Client: Here are my target, the bacterial protein RlfB, and my starting minibinder.

Target: MTLPPFLNLPDEAAYRAHFNANFVHAEVTTHHGIRVHFKEADFGHAFFESTQRNGVKDQFSADRSQRMDWILHTINDANADWYKGWIRRTKTYDSTRSVAVACGDFVVVLRFHARRDGQLAANFMTCYFADNSIGKIRQSPAWALEECRTALGV

Starting binder: MNRLERLFEKARDADVADAKDLTRQLLDAAEELGISPEEFKDYADDYLTDDPYGDDKDFNLEAFLSQ

This is the structural model for those sequences.
Amino acid sequence: MTLPPFLNLPDEAAYRAHFNANFVHAEVTTHHGIRVHFKEADFGHAFFESTQRNGVKDQFSADRSQRMDWILHTINDANADWYKGWIRRTKTYDSTRSVAVACGDFVVVLRFHARRDGQLAANFMTCYFADNSIGKIRQSPAWALEECRTALGV
Amino acid sequence: MNRLERLFEKARDADVADAKDLTRQLLDAAEELGISPEEFKDYADDYLTDDPYGDDKDFNLEAFLSQ
Repeated sequence: MTLPPFLNLPDEAAYRAHFNANFVHAEVTTHHGIRVHFKEADFGHAFFESTQRNGVKDQFSADRSQRMDWILHTINDANADWYKGWIRRTKTYDSTRSVAVACGDFVVVLRFHARRDGQLAANFMTCYFADNSIGKIRQSPAWALEECRTALGV
Repeated sequence: MNRLERLFEKARDADVADAKDLTRQLLDAAEELGISPEEFKDYADDYLTDDPYGDDKDFNLEAFLSQ
């Protein structure tokens, strides 16, 4: 599957409405059938920039938002590459947190958890275009579904 | 999850109005737990940056602490 065209909408409100309708209030799954949950607050994290570089997302980014539909294509593409998350605090790779799914240079970051019913599920954490860092991401160990299930007891 | 980790989860989605108070609470929690400045940086990078390997356009620890 090729990545879709850029999403070209007139303003922030339109991009937010699209995110809410197609991600927050939709049943989104990976190609494995794993539910991926999106929060309304994820829009402000993923599609805003910090003008003061202090981690506070205060400026809407149409550039980041134009790739919004790439999220769905990336997690549904059986040929996308899945990598364990690098955890700086522990200097280890983790099969449940900061998991990166890459399609070309585009990365979707997921965190996995066990639902109360025993099913594996994920939260969308962020997405970005990983220019210079994509090589380091792709050197990470491959993520494996059964490894993730074992880590979470599901 | 310890108090520092819970505060970082909140800070990840904080708006402008809450950011200064959350930063102060993070520093207080780090002090209570005996977290070194280097460990604090690793926590902050793990929770508040998107790209684990690159310079994040949206986050710099010095700028974060100066707000």

What is the site like?

Consultant: It is rich in positive charge, with the target's Arg53, Lys57, Arg88 and Arg89 on loops, alongside His45, Trp86 and Tyr128. The binder meets it with four helices and an aspartate-rich loop. Every structure and binding verdict here comes from computation, not experiment. Each mutant is compared with the parent, the best design so far.

Client: What does Tyr53→Trp do in the binder's loop?

Consultant: Predicted affinity is essentially unchanged. Tyrosine lies against the target's Trp86, Lys136 and Ile137. The larger tryptophan keeps those partners, reaches Gly85 and Ala100, and hydrogen bonds to Ser140. There seems to be room for it, but no net reward.

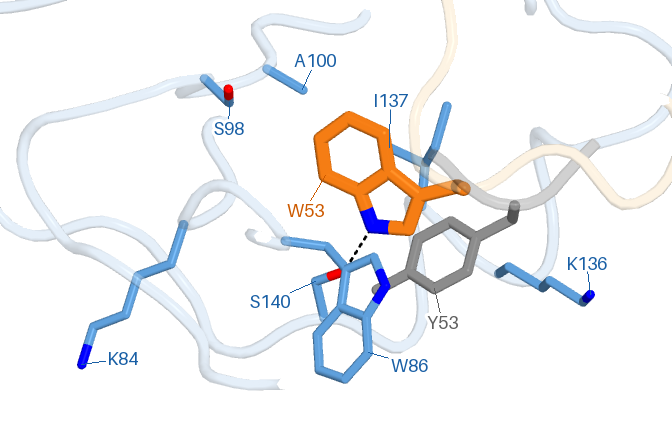
Tyr53→Trp, with the old side chain gray, the new one orange, and target residues including Trp86, Lys136 and Ile137 blue. The close-ups each come from a single predicted structure, whose polar contacts are dashed; some don't hold up in repeat predictions, and the text doesn't count them.

Client: And Phe59→Ile, further along that loop?

Consultant: It is computed to be neutral. Phenylalanine only grazes the target's Arg53, Asn54 and Gly55, while isoleucine rests on Gly55. Probably little depends on the ring.

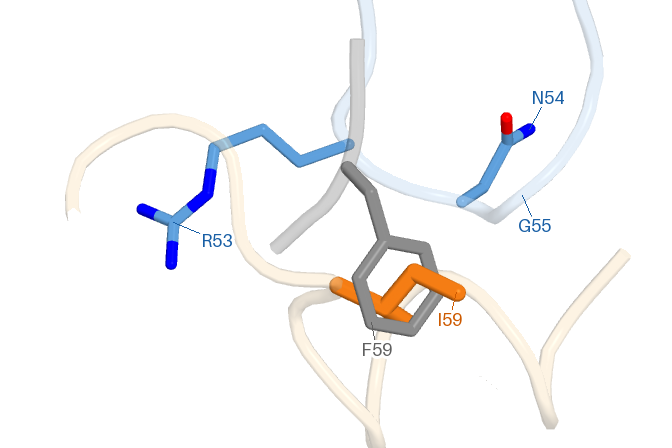
Phe59→Ile beside the target's Arg53, Asn54 and Gly55.

Client: What about its neighbor, Asn60→Tyr?

Consultant: Predicted affinity falls sharply. Asn60 sits against the target's Arg53, and their backbones share a hydrogen bond. The mutant cannot be placed reliably on the target, so its contacts are unknown. A bulky ring may disrupt this close approach.

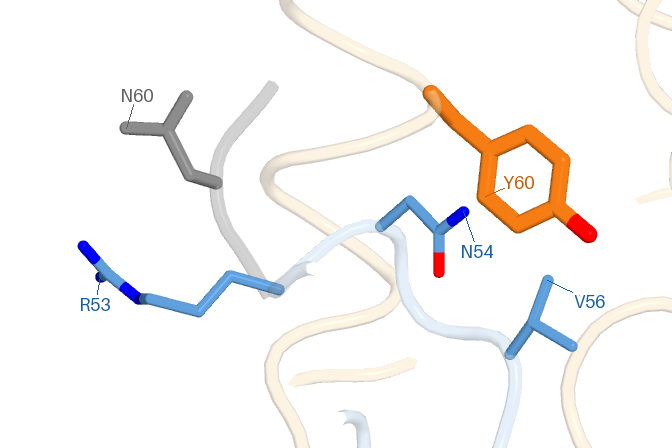
Asn60→Tyr laid onto the parent's pose, near the target's Arg53, Asn54 and Val56.

Client: How does Asp50→Asn fare in the same loop?

Consultant: It is predicted to destabilize the complex. Both side chains hydrogen bond to the target's His45 and Thr126 and lie against Thr126 and Tyr128, and asparagine even adds a hydrogen bond to Lys57. Since the shapes are so similar, I suspect the negative charge matters, with the target's Lys57 and Arg64 nearby.

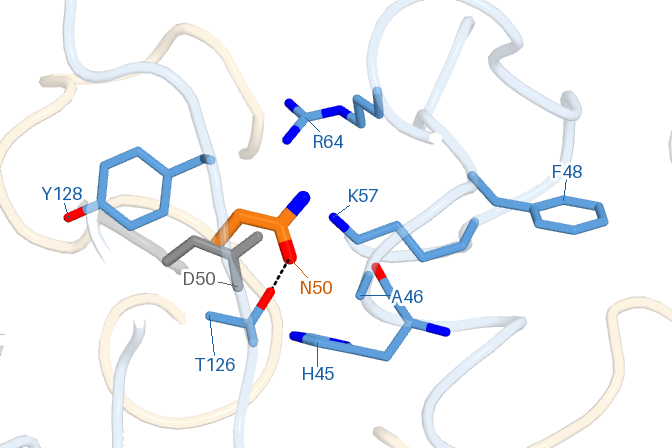
Asp50→Asn among the target's His45, Lys57, Arg64, Thr126 and Tyr128.

Client: And another loop aspartate, Asp58→Ala?

Consultant: Predicted affinity holds about level. Asp58 forms salt bridges with the target's Lys57 and Arg64 and hydrogen bonds with Ser50 and Gly55. Alanine gives these up, making a backbone hydrogen bond to Arg53 instead. New contacts elsewhere, such as binder Leu48 on target Gly55, may compensate. A well-connected residue is not necessarily an essential one.

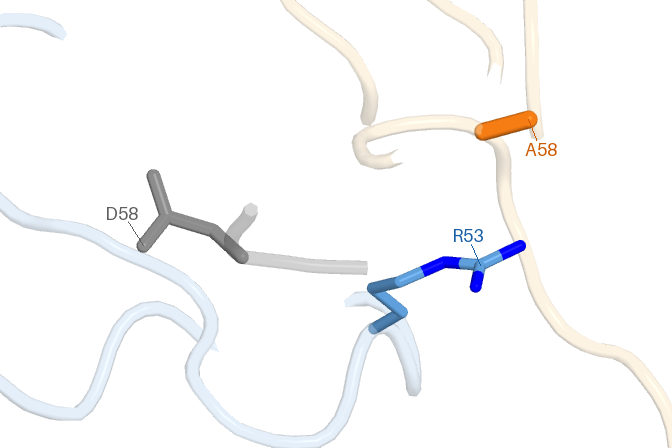
Asp58→Ala near the target's Arg53, with the parent laid onto the mutant's pose.

Client: What happens with Asp51→Phe?

Consultant: That substitution is computed to be strongly unfavorable. Aspartate lies against the target's Tyr128 and hydrogen bonds to Ser133. Phenylalanine still touches Tyr128 but cannot make the bond, which suggests this loop position suits a small polar group.

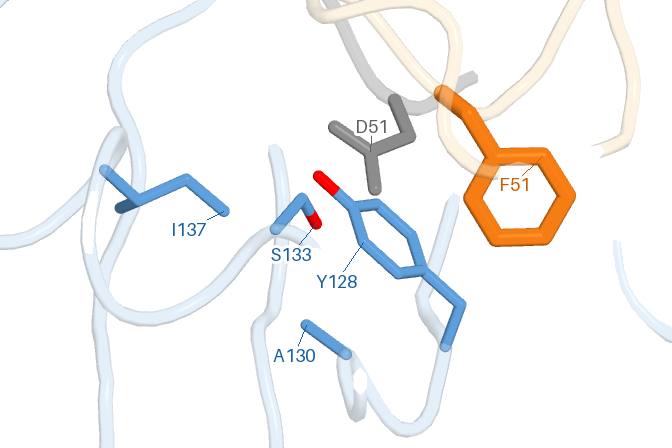
Asp51→Phe beside the target's Tyr128, Ser133 and Ile137.

Client: What about Gln67→His, at the C-terminus?

Consultant: Predicted affinity falls. Glutamine rests on the target's Asn54 and hydrogen bonds to it. Histidine leaves Asn54 and touches Val56 instead, apparently a poor exchange.

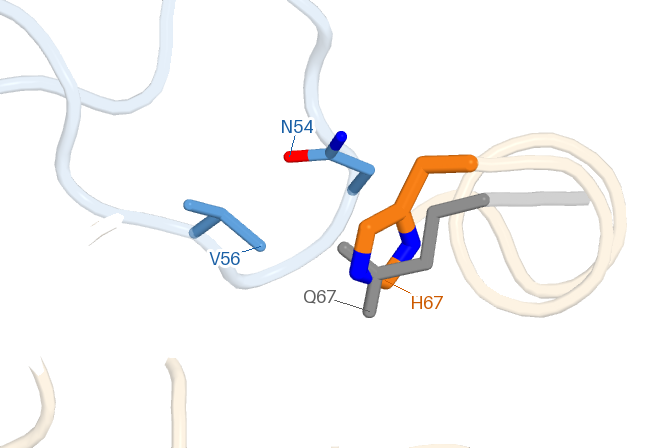
Gln67→His near the target's Asn54 and Val56.

Client: And Tyr43→Asn, in the third helix?

Consultant: The computed effect is unfavorable. Both residues contact the target's Arg89, so no partner disappears. An aromatic ring may simply offer arginine a broader surface than a small amide can.

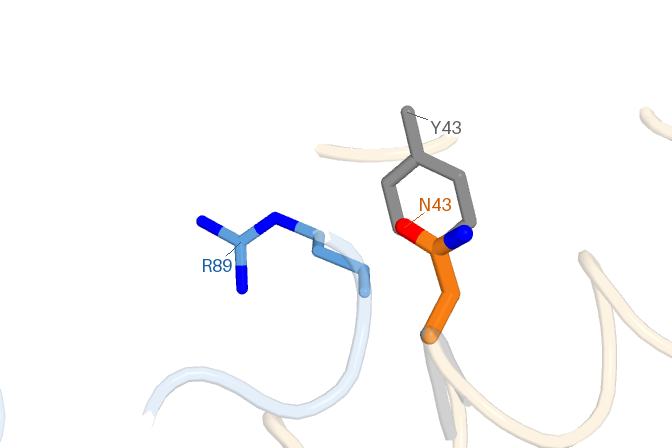
Tyr43→Asn beside the target's Arg89.

Client: How does Gln67→Leu fare?

Consultant: Predicted affinity rises. Leucine gives up the hydrogen bond to the target's Asn54 but stays against that residue while also reaching Val56. Glutamine and histidine each touch only one of them, so a nonpolar side chain spanning both seems the better fit. This mutant becomes the parent.

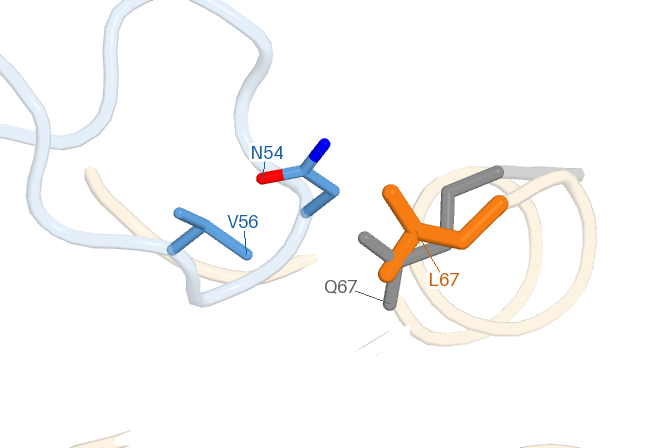
Gln67→Leu near the target's Asn54 and Val56.

Client: What does Arg12→Gln do in the first helix?

Consultant: It is predicted to destabilize the complex severely. Arginine lies along the target's His45 and hydrogen bonds both to it and to the backbone of Met125. The shorter, uncharged glutamine hardly reaches either, which probably removes an anchor.

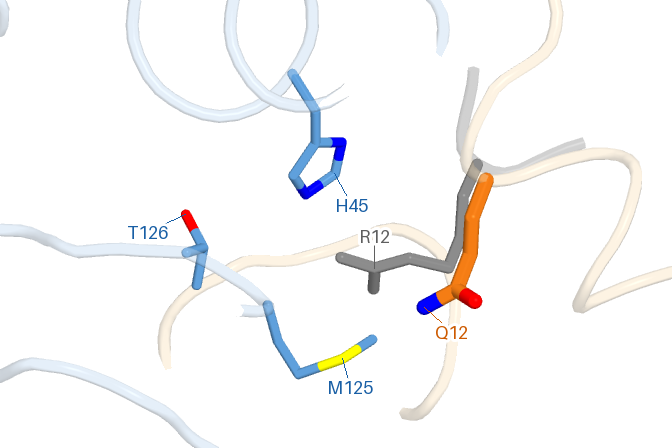
Arg12→Gln near the target's His45, Met125 and Thr126.

Client: And Asp45→Ile, in the third helix?

Consultant: It is computed to be favorable. In the current parent, Asp45 rests on the target's Arg88 and forms a salt bridge with it. Isoleucine keeps only the packing, perhaps fitting well against the hydrocarbon stretch of arginine's side chain. Elsewhere, binder Asp13 regains a salt bridge with target Lys39. The parent now carries Asp45→Ile/Gln67→Leu.

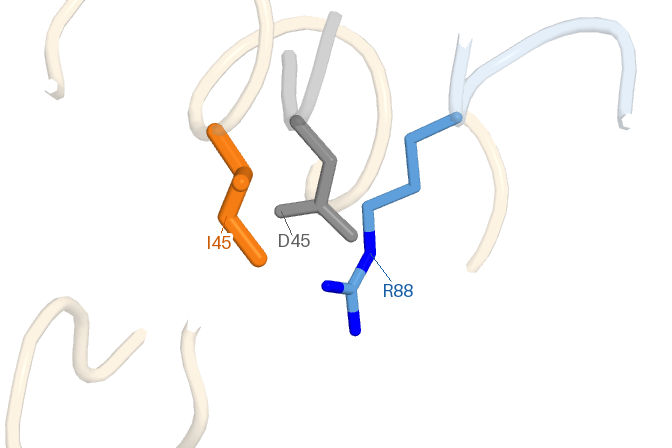
Asp45→Ile beside the target's Arg88.

Client: What does Tyr53→Trp do in this parent?

Consultant: Again, predicted affinity hardly moves. Tryptophan keeps the target's Trp86, Lys136 and Ile137, trades Ser133 for Gly85 and Ala100, and hydrogen bonds to Lys136 and Ser140. Extra contacts need not add up to a gain, and tyrosine stays.

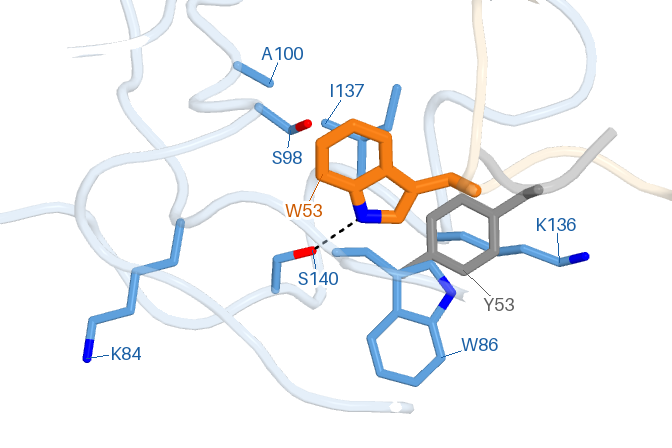
Tyr53→Trp among the target's Trp86, Ala100, Lys136, Ile137 and Ser140.

Client: How about Ile45→Leu?

Consultant: Predicted affinity drops. Both isomers lie against the target's Arg88, but with leucine, binder Asp46 loses its salt bridge to target Arg89, and binder Tyr47 loses hold of that arginine too. Being nonpolar seems insufficient here; isoleucine's branching may seat the helix better.

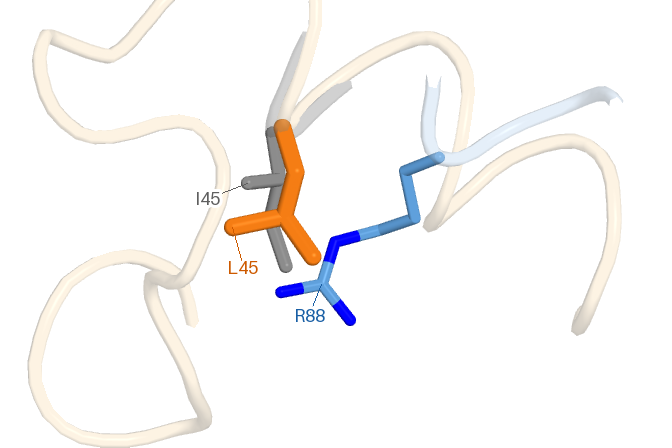
Ile45→Leu beside the target's Arg88.

Client: And Ala19→Lys, in the second helix?

Consultant: This one is predicted to destabilize the complex. Both residues touch the target's Val56, but the neighboring binder Val16 loses contact with target Asp58. A long, positive side chain may be awkward against a nonpolar residue on an already basic surface.

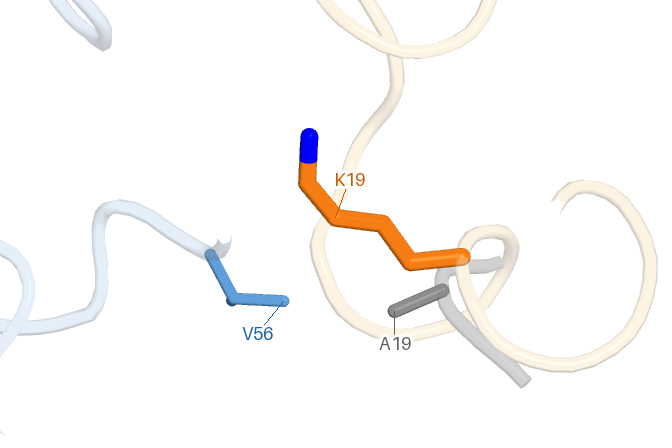
Ala19→Lys beside the target's Val56.

Client: What happens with Arg12→Tyr?

Consultant: Predicted affinity falls steeply. Tyrosine still lies against the target's His45 and Met125 and bonds to the Met125 backbone. However, the hydrogen bond to His45 is gone, as is the one from binder Thr49 to that histidine. Filling the space apparently cannot replace arginine's charge and bonding geometry.

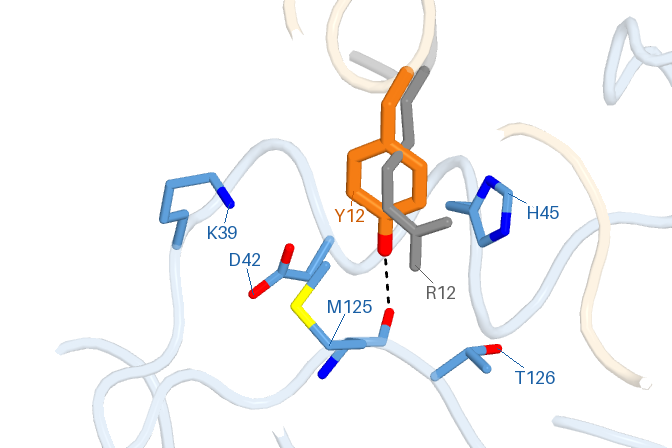
Arg12→Tyr among the target's Lys39, Asp42, His45, Met125 and Thr126.

Client: And Asp42→Arg, in the binder's third helix?

Consultant: The charge reversal is computed to be unfavorable. Aspartate forms salt bridges with the target's Arg88 and Lys91. Arginine keeps the packing on Arg88 and Arg89 but loses those bridges, and probably suffers repulsion from its positive neighbors.

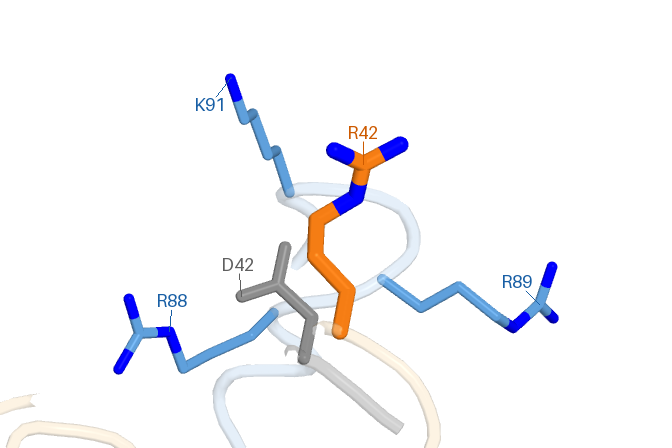
Asp42→Arg facing the target's Arg88, Arg89 and Lys91.

Client: What about Arg12→Ser?

Consultant: Predicted affinity falls. Serine only brushes the target's His45 and loses Met125, and binder Asp50 also loses its hydrogen bond to His45. Like glutamine and tyrosine, it lacks arginine's bond to that histidine. The contacts do not explain why its penalty is milder.

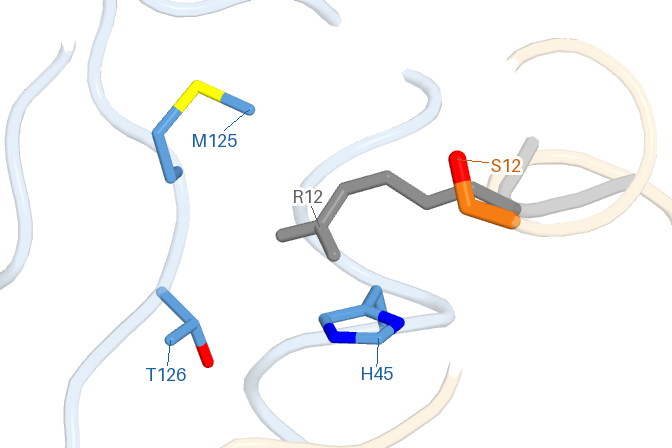
Arg12→Ser near the target's His45, Met125 and Thr126.

Client: How does Leu48→Ser fare, at the end of the third helix?

Consultant: It is predicted to destabilize the complex greatly. Leucine rests on the target's Gly55, which small, polar serine scarcely reaches. Binder Tyr47 also lets go of target Arg89, and binder Thr49 of target His45, so leucine may hold this whole stretch in position.

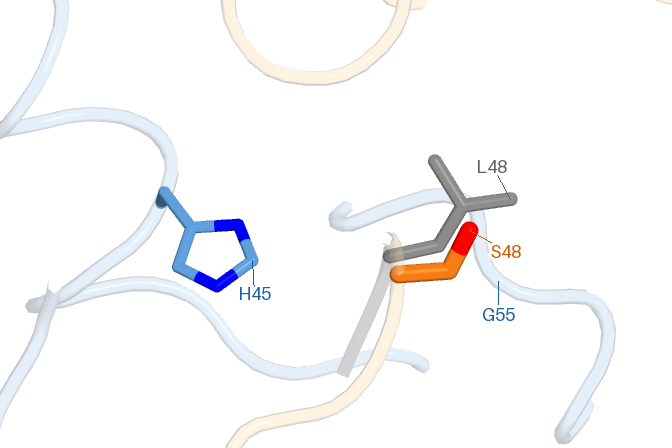
Leu48→Ser near the target's His45 and Gly55.

Client: And Glu5→Ala, in the first helix?

Consultant: The computed effect is negligible. Glutamate forms a salt bridge with the target's Arg89, while alanine makes no lasting contact. The bridge may be dispensable because binder Asp46 also pairs with Arg89. The parent stays as it is.

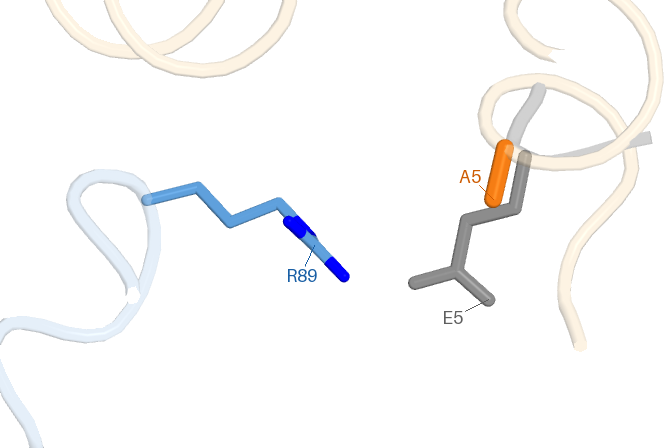
Glu5→Ala near the target's Arg89.

Client: Which design comes out best overall?

Consultant: Asp45→Ile/Gln67→Leu, whose predicted affinity is far above the starting binder's and whose interface is modelled with confidence.

Its sequence is: MNRLERLFEKARDADVADAKDLTRQLLDAAEELGISPEEFKDYAIDYLTDDPYGDDKDFNLEAFLSL

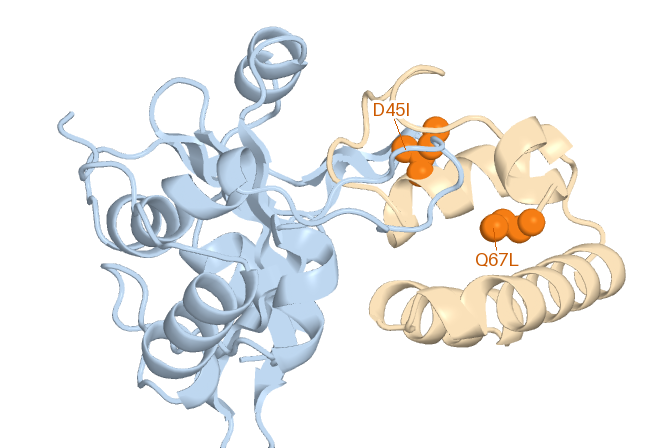
The final complex, with the target pale blue, the binder pale orange, and the substituted Ile45 and Leu67 side chains as orange spheres.

Client: So what does this target want from a binder?

Consultant: The predictions favor a mix of specific polar anchors and well-shaped packing. On the polar side, keep binder Arg12 against target His45 and Met125, and binder Asp51 bonded to target Ser133. Keep negative charge at binder position 42, facing target Arg88 and Lys91, and at position 50, which pairs with target Lys57 and Arg64 in the final model.

For packing, they favor binder Ile45 on target Arg88, Tyr43 on target Arg89, Leu48 on target Gly55, and Leu67 across target Asn54 and Val56. Binder position 53 accepts tyrosine or tryptophan, and positions 5, 58 and 59 tolerate the substitutions tried.

They argue against aromatic bulk at binder positions 51 and 60, positive charge at 19 and 42, small polar residues at 43 and 48, and treating leucine as a stand-in for Ile45.